User: The target is a bacterial transcriptional regulator of the TetR family.

Target sequence: MALRGRPRSFDRDLALEKVMEVFWAKGYEGAQLNDLTAAIGVTPPSFYAAFGTKEVAFREAVDLYVATVGSVPMRALEEAGTVRHGIRAMLAGSIDVALSTKPGGCLLILGVVNCLPENLPVREHLFQARRKTVELIAARLERGTREGELPMGTNVAQLAAFYHGILQAISFQARDGATRAELEALIEPALAVLK

Starting nanobody sequence: QVQLVESGGGLVQAGGSLRLSCTASGRGASRYNMAWFRQAPGKERDRVSAIGPDGSYTWYHDSVKGRFTISRDNAKNTVYLQMNSLKPEDTAVYYCAATLSLLGSEPSSYDYWGQGTQVTVSS

Model: Every structure and outcome discussed here is a computed prediction, with nothing measured.

User: What does L102P do in the nanobody's CDR3, numbering straight along each chain?

Model: It ranks lower than the starting design, which remains the template. Neither version has a reliable placement on the target, so there are no contacts to compare. Proline restricts the backbone and removes its amide hydrogen, which may suit this loop poorly.

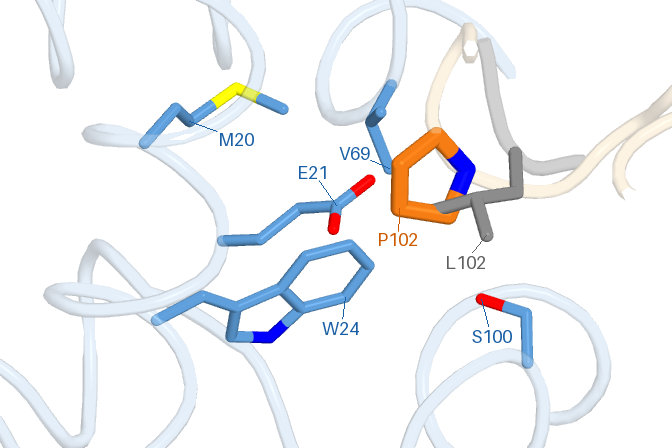
L102P near target M20, E21, W24, V69 and S100, with the old side chain gray, the new one orange and target residues blue. Here and below, any dashes link polar atoms that lie close in one sampled model; a bond that most other predictions lack is treated as absent in the text.

User: What about N33Q in CDR1 together with Y57N in CDR2?

Model: The pair comes out behind in the prediction. One replacement lengthens an amide side chain, and the other trades an aromatic ring for a small amide. The binding position stays uncertain, and their effects cannot be separated.

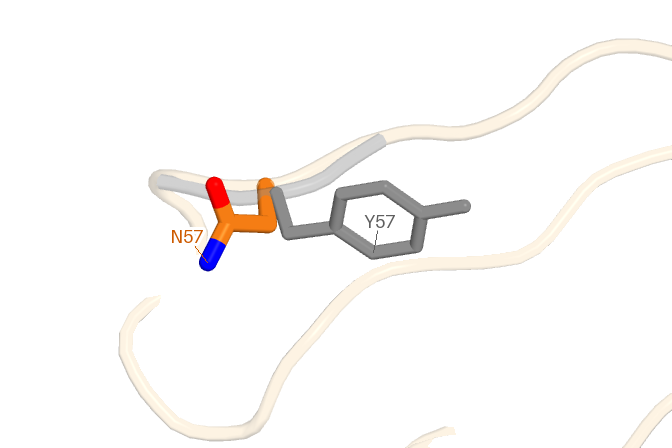
Y57N, with the old binder laid onto the new pose and no target residue near enough to draw.

User: How does P53N in CDR2 fare?

Model: It is a predicted loss. Asparagine is more polar than proline and frees the backbone, but without a dependable model of the complex, no contact explains the result.

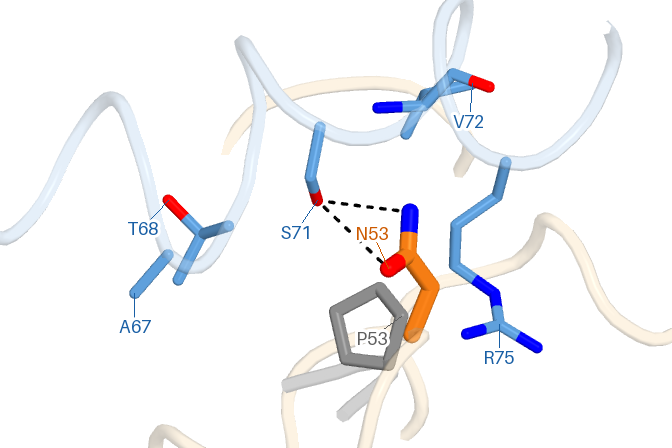
P53N beside target A67, T68, S71, V72 and R75.

User: And P53Q at the same position?

Model: This candidate also ranks lower, again with its placement unresolved. Since both amides fall behind, proline's rigidity or nonpolar ring may be useful here.

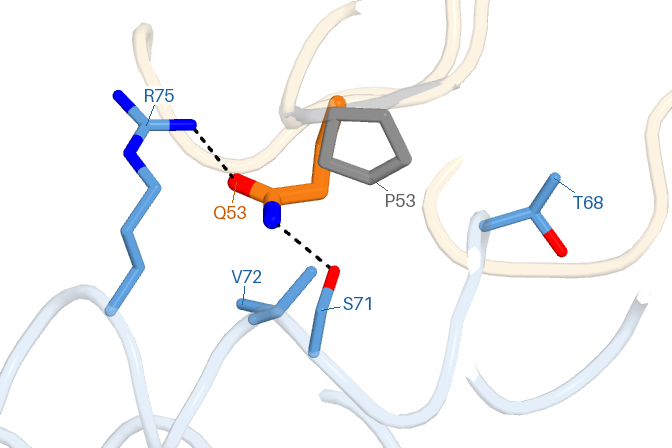
P53Q near target T68, S71, V72 and R75, with the old binder laid onto the new pose.

User: What happens with S30K in CDR1?

Model: It is predicted to destabilize the complex. A small hydroxyl side chain gives way to a long, positive one, but neither model is certain enough to identify a partner for it.

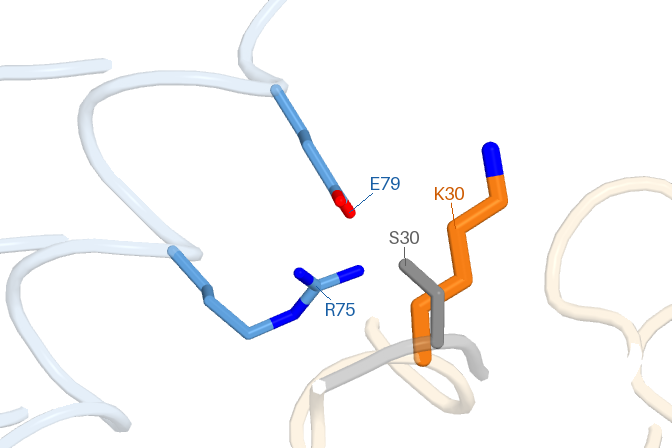
S30K with target R75 and E79.

User: Suppose S56P in CDR2 is combined with L100G in CDR3.

Model: That combination comes out behind in the prediction. It stiffens one loop while loosening another and removing a hydrophobic side chain. Either could be responsible, and the docking remains unsettled.

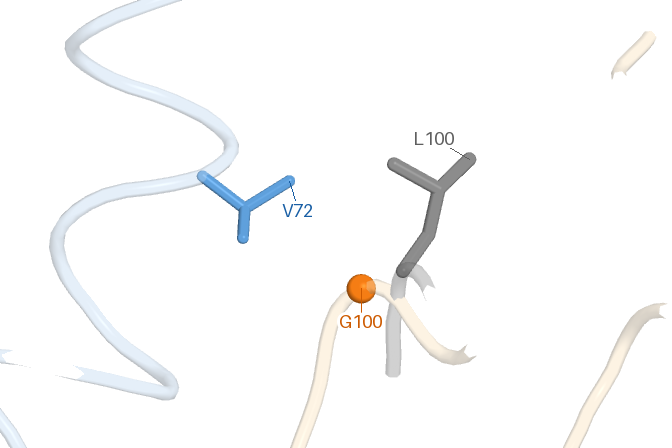
L100G next to target V72.

User: What does Y57F do in CDR2?

Model: It ranks lower. The ring stays and only the hydroxyl goes, suggesting that this group matters, although these uncertain models cannot show how.

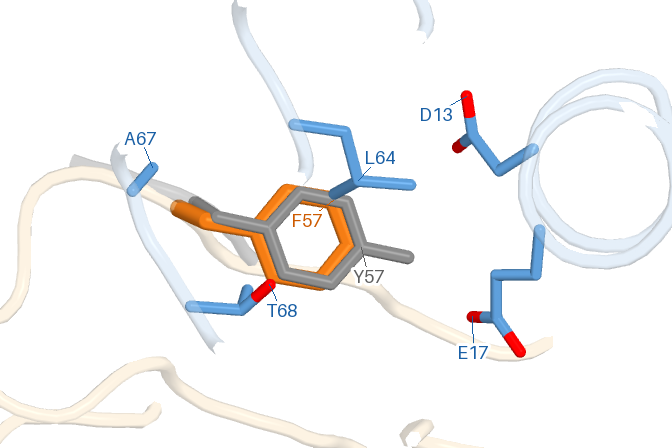
Y57F among target D13, E17, L64, A67 and T68.

User: How about S105T in CDR3?

Model: The result is a predicted loss. Threonine keeps the hydroxyl and adds a methyl branch, and there are no trustworthy contacts to account for the difference.

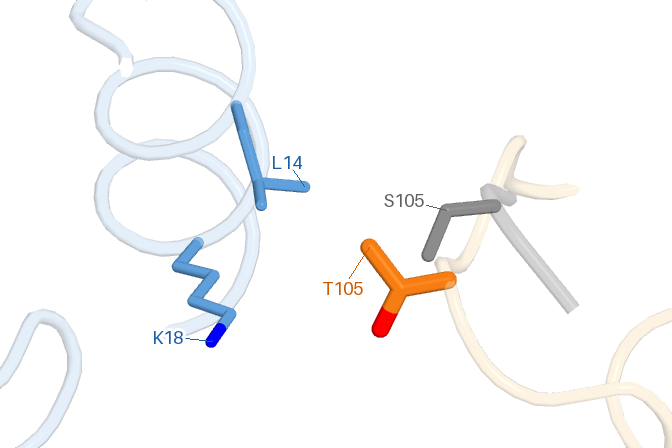
S105T near target L14 and K18.

User: What if CDR1 takes a negative charge through S30D?

Model: It comes out behind in the prediction, still without a well-defined binding position. Both charges rank below serine, so a small neutral residue may fit best. The starting design is still the template.

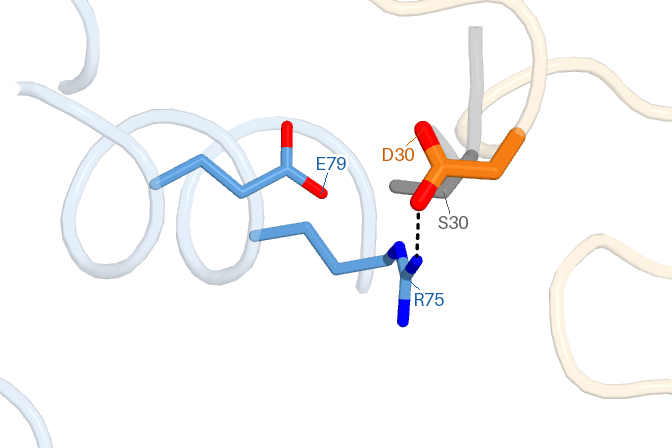
S30D with target R75 and E79.

User: What do L100I and L103I do together in CDR3?

Model: They rank higher, and this candidate becomes the template. The nanobody now has a credible placement, in which its I100 grazes target V72 and D96 and its I103 lightly touches target E21. Isoleucine is as hydrophobic as leucine but branches closer to the backbone. With such faint contacts, the benefit may come from shaping the loop, and neither replacement can be credited alone.

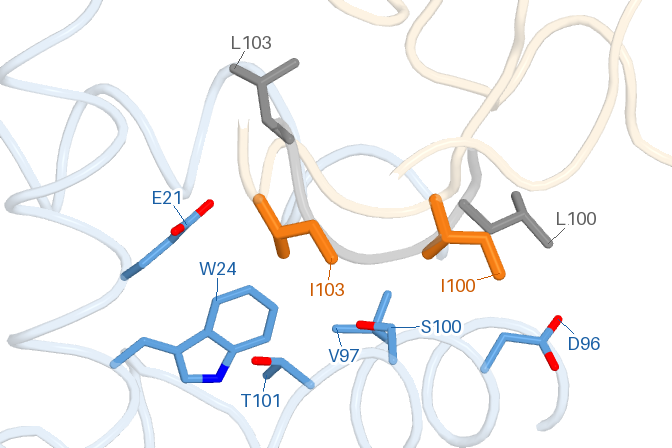
L100I and L103I near target E21, W24, D96, V97, S100 and T101, with the old binder laid onto the new pose.

User: On that template, what does L102V do?

Model: The prediction is essentially unchanged, so the template keeps L102. The leucine skims target E21, whereas the shorter valine skims target V69 and S100. Exchanging one marginal contact for another seems to matter little.

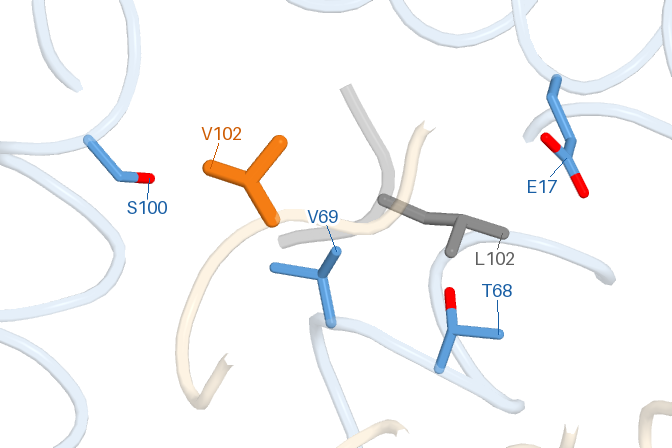
L102V among target E17, T68, V69 and S100.

User: And R31S in CDR1?

Model: This is a predicted gain, and it is carried forward. Both arginine and serine rest against target V72, so that contact does not need the long, charged side chain. Meanwhile, nanobody L102 comes to lie against target T68. Shedding bulk or charge may let the loops settle more closely onto the target's helices.

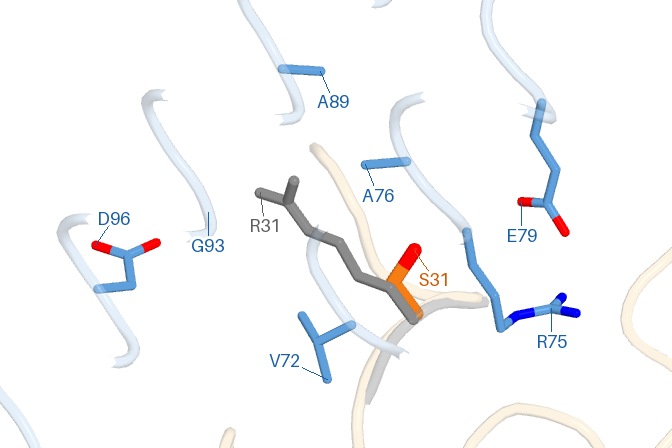
R31S with target V72, R75, A76, E79, A89, G93 and D96.

User: What comes of pairing I100F with S105G in CDR3?

Model: The pair ranks about level with the template and is not kept. Nanobody I100 sits against target D96, and the larger phenylalanine reaches target V72 as well. Nanobody S105 brushes target L14, while glycine brushes both L14 and E17. However, the backbone of nanobody G104 loses its hydrogen bond to target E21. The added packing and the lost bond may offset each other.

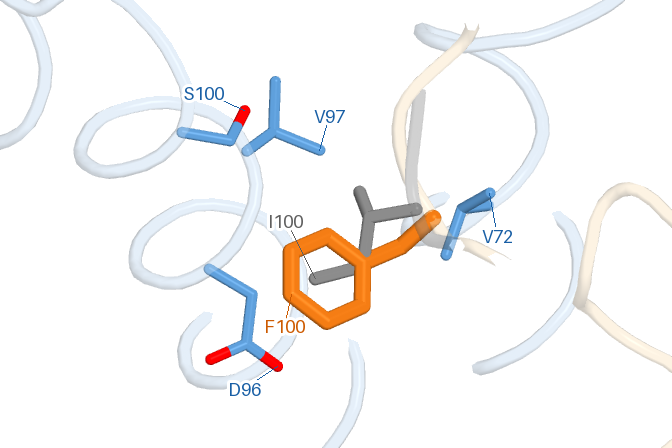
I100F beside target V72, D96, V97 and S100.

User: How does S109R in CDR3 fare?

Model: It is predicted to stabilize the complex greatly, and it joins the template. The serine has no consistent partner, but arginine is long enough and suitably charged to form a salt bridge with target E21.

Other contacts shift too. The backbone hydrogen bond from nanobody G104 moves from target E21 to E17. Nanobody S31 gains a hydrogen bond to the backbone of target A76, and nanobody S101 gains one to target S100. The salt bridge plausibly anchors CDR3 against this acidic patch and helps the rest of the interface line up.

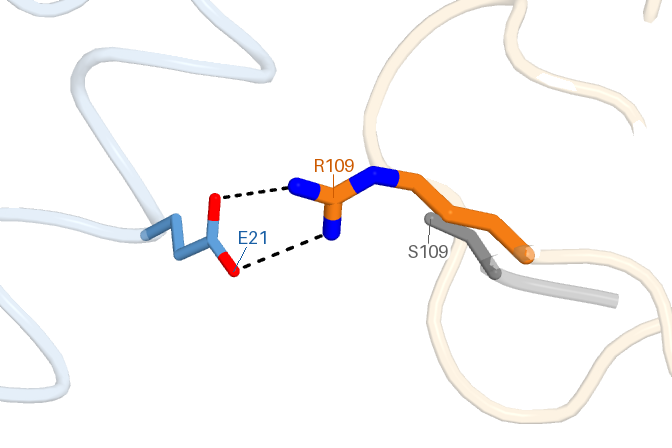
S109R with target E21.

User: What does N33L do in CDR1?

Model: It ranks far lower. The asparagine lies against target T68 and hydrogen-bonds to its backbone, whereas leucine keeps no lasting contact. Nanobody S31 also loses its hold on target V72 and A76, and nanobody I100 parts from target V97, although nanobody I103 picks up target M20. Leucine is similar in size to asparagine but its side chain cannot hydrogen-bond, so that bond probably helps position the neighboring residues.

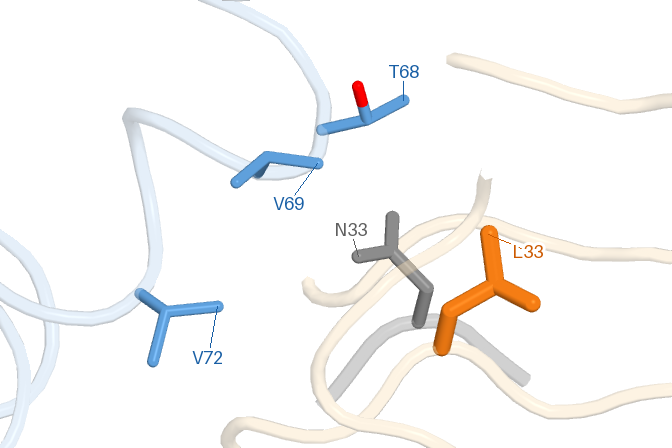
N33L near target T68, V69 and V72.

User: What about D54S in CDR2?

Model: That brings a large predicted loss. The aspartate only grazes target A67 and R75, yet with serine the nanobody no longer has a reliable placement. Such light contacts do not explain the size of the effect. The negative charge may complement target R75, or the aspartate may support the CDR2 turn.

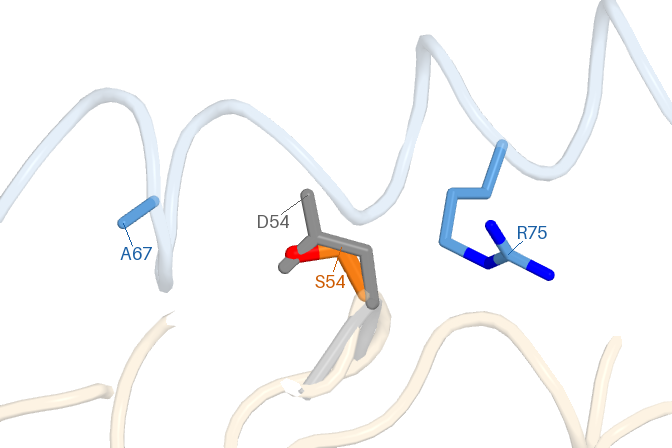
D54S near target A67 and R75, with the variant laid onto the earlier design's pose.

User: How does Y57F behave on the current template?

Model: It comes out far behind in the prediction. The tyrosine hydrogen-bonds to target E17 and nestles against E17, L64 and T68. Phenylalanine keeps L64 and T68 but loses E17 altogether.

Elsewhere, the backbone of nanobody S30 gains a hydrogen bond to target R75, nanobody S31 gains one to target E79, and nanobody S101 meets target V97. Against that, nanobody S31, I100 and S101 pull away from target V72, V97 and W24, respectively. Phenylalanine ranks lower on both templates, which suggests that the hydroxyl is important, here as a tether to the target's glutamate.

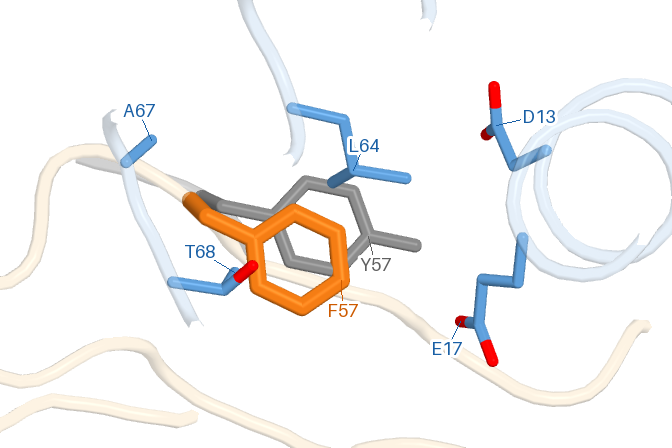
Y57F among target D13, E17, L64, A67 and T68.

User: And N33L combined with S105T?

Model: Together they are predicted to destabilize the complex severely, so the template stands. This time leucine does lie against target T68, but the hydrogen bond to its backbone is again missing. Threonine presses on target L14, which the serine only brushes. The backbone of nanobody S30 gains a hydrogen bond to target R75, and nanobody I103 meets target E17, while nanobody W59, S101 and L102 lose their packing with target L14, W24 and T68, respectively.

N33L alone is already a large predicted loss, so it may account for this one, though S105T also ranks lower on the starting design. Nonpolar contact with target T68 seems a poor substitute for the hydrogen bond.

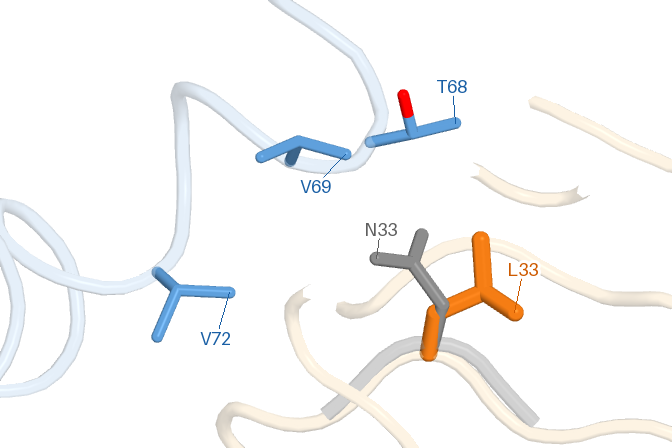
N33L beside target T68, V69 and V72.

User: Which design ranks highest overall?

Model: It is the template carrying R31S, L100I, L103I and S109R, which ranks far higher than the start and has a confidently predicted interface.

Its sequence is: QVQLVESGGGLVQAGGSLRLSCTASGRGASSYNMAWFRQAPGKERDRVSAIGPDGSYTWYHDSVKGRFTISRDNAKNTVYLQMNSLKPEDTAVYYCAATISLIGSEPSRYDYWGQGTQVTVSS

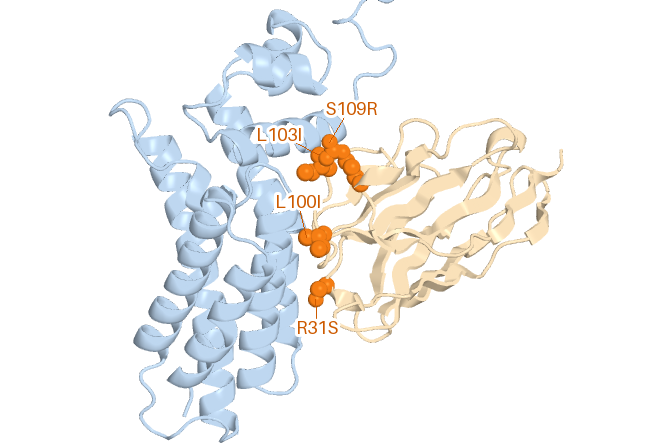
The whole final complex, with the target pale blue, the binder pale orange and side chains that differ from the start shown as orange spheres.

User: What does this target want from a binder?

Model: The predictions favor positive charges and hydrogen-bond donors facing the target's acidic helix. Nanobody R109 pairs with target E21, while target E17 takes a salt bridge from framework R47 and hydrogen bonds from nanobody Y57 and the G104 backbone. Nanobody W59 covers target D11, D13 and L14, and framework D62 sits near the like-charged target D11, a possible weak spot that is untested.

Along the target's stretch from T68 to E79, compact side chains are favored. Nanobody N33 bonds to the backbone of target T68, nanobody S31 to the backbone of target A76, and nanobody S30 to target E79, while nanobody P53 rests on target T68, S71 and R75. In CDR3, hydrophobic side chains supply the packing, with I100 against target D96 and V97, L102 against target T68, and I103 against target E21 and W24. Valine at nanobody position 102 appears tolerated.

The predictions most strongly disfavor removing the nanobody's amide at 33, hydroxyl at 57 or carboxylate at 54. On the less certain evidence of the starting design, they also disfavor a charge at 30, an amide at 53, proline at 102 and threonine at 105.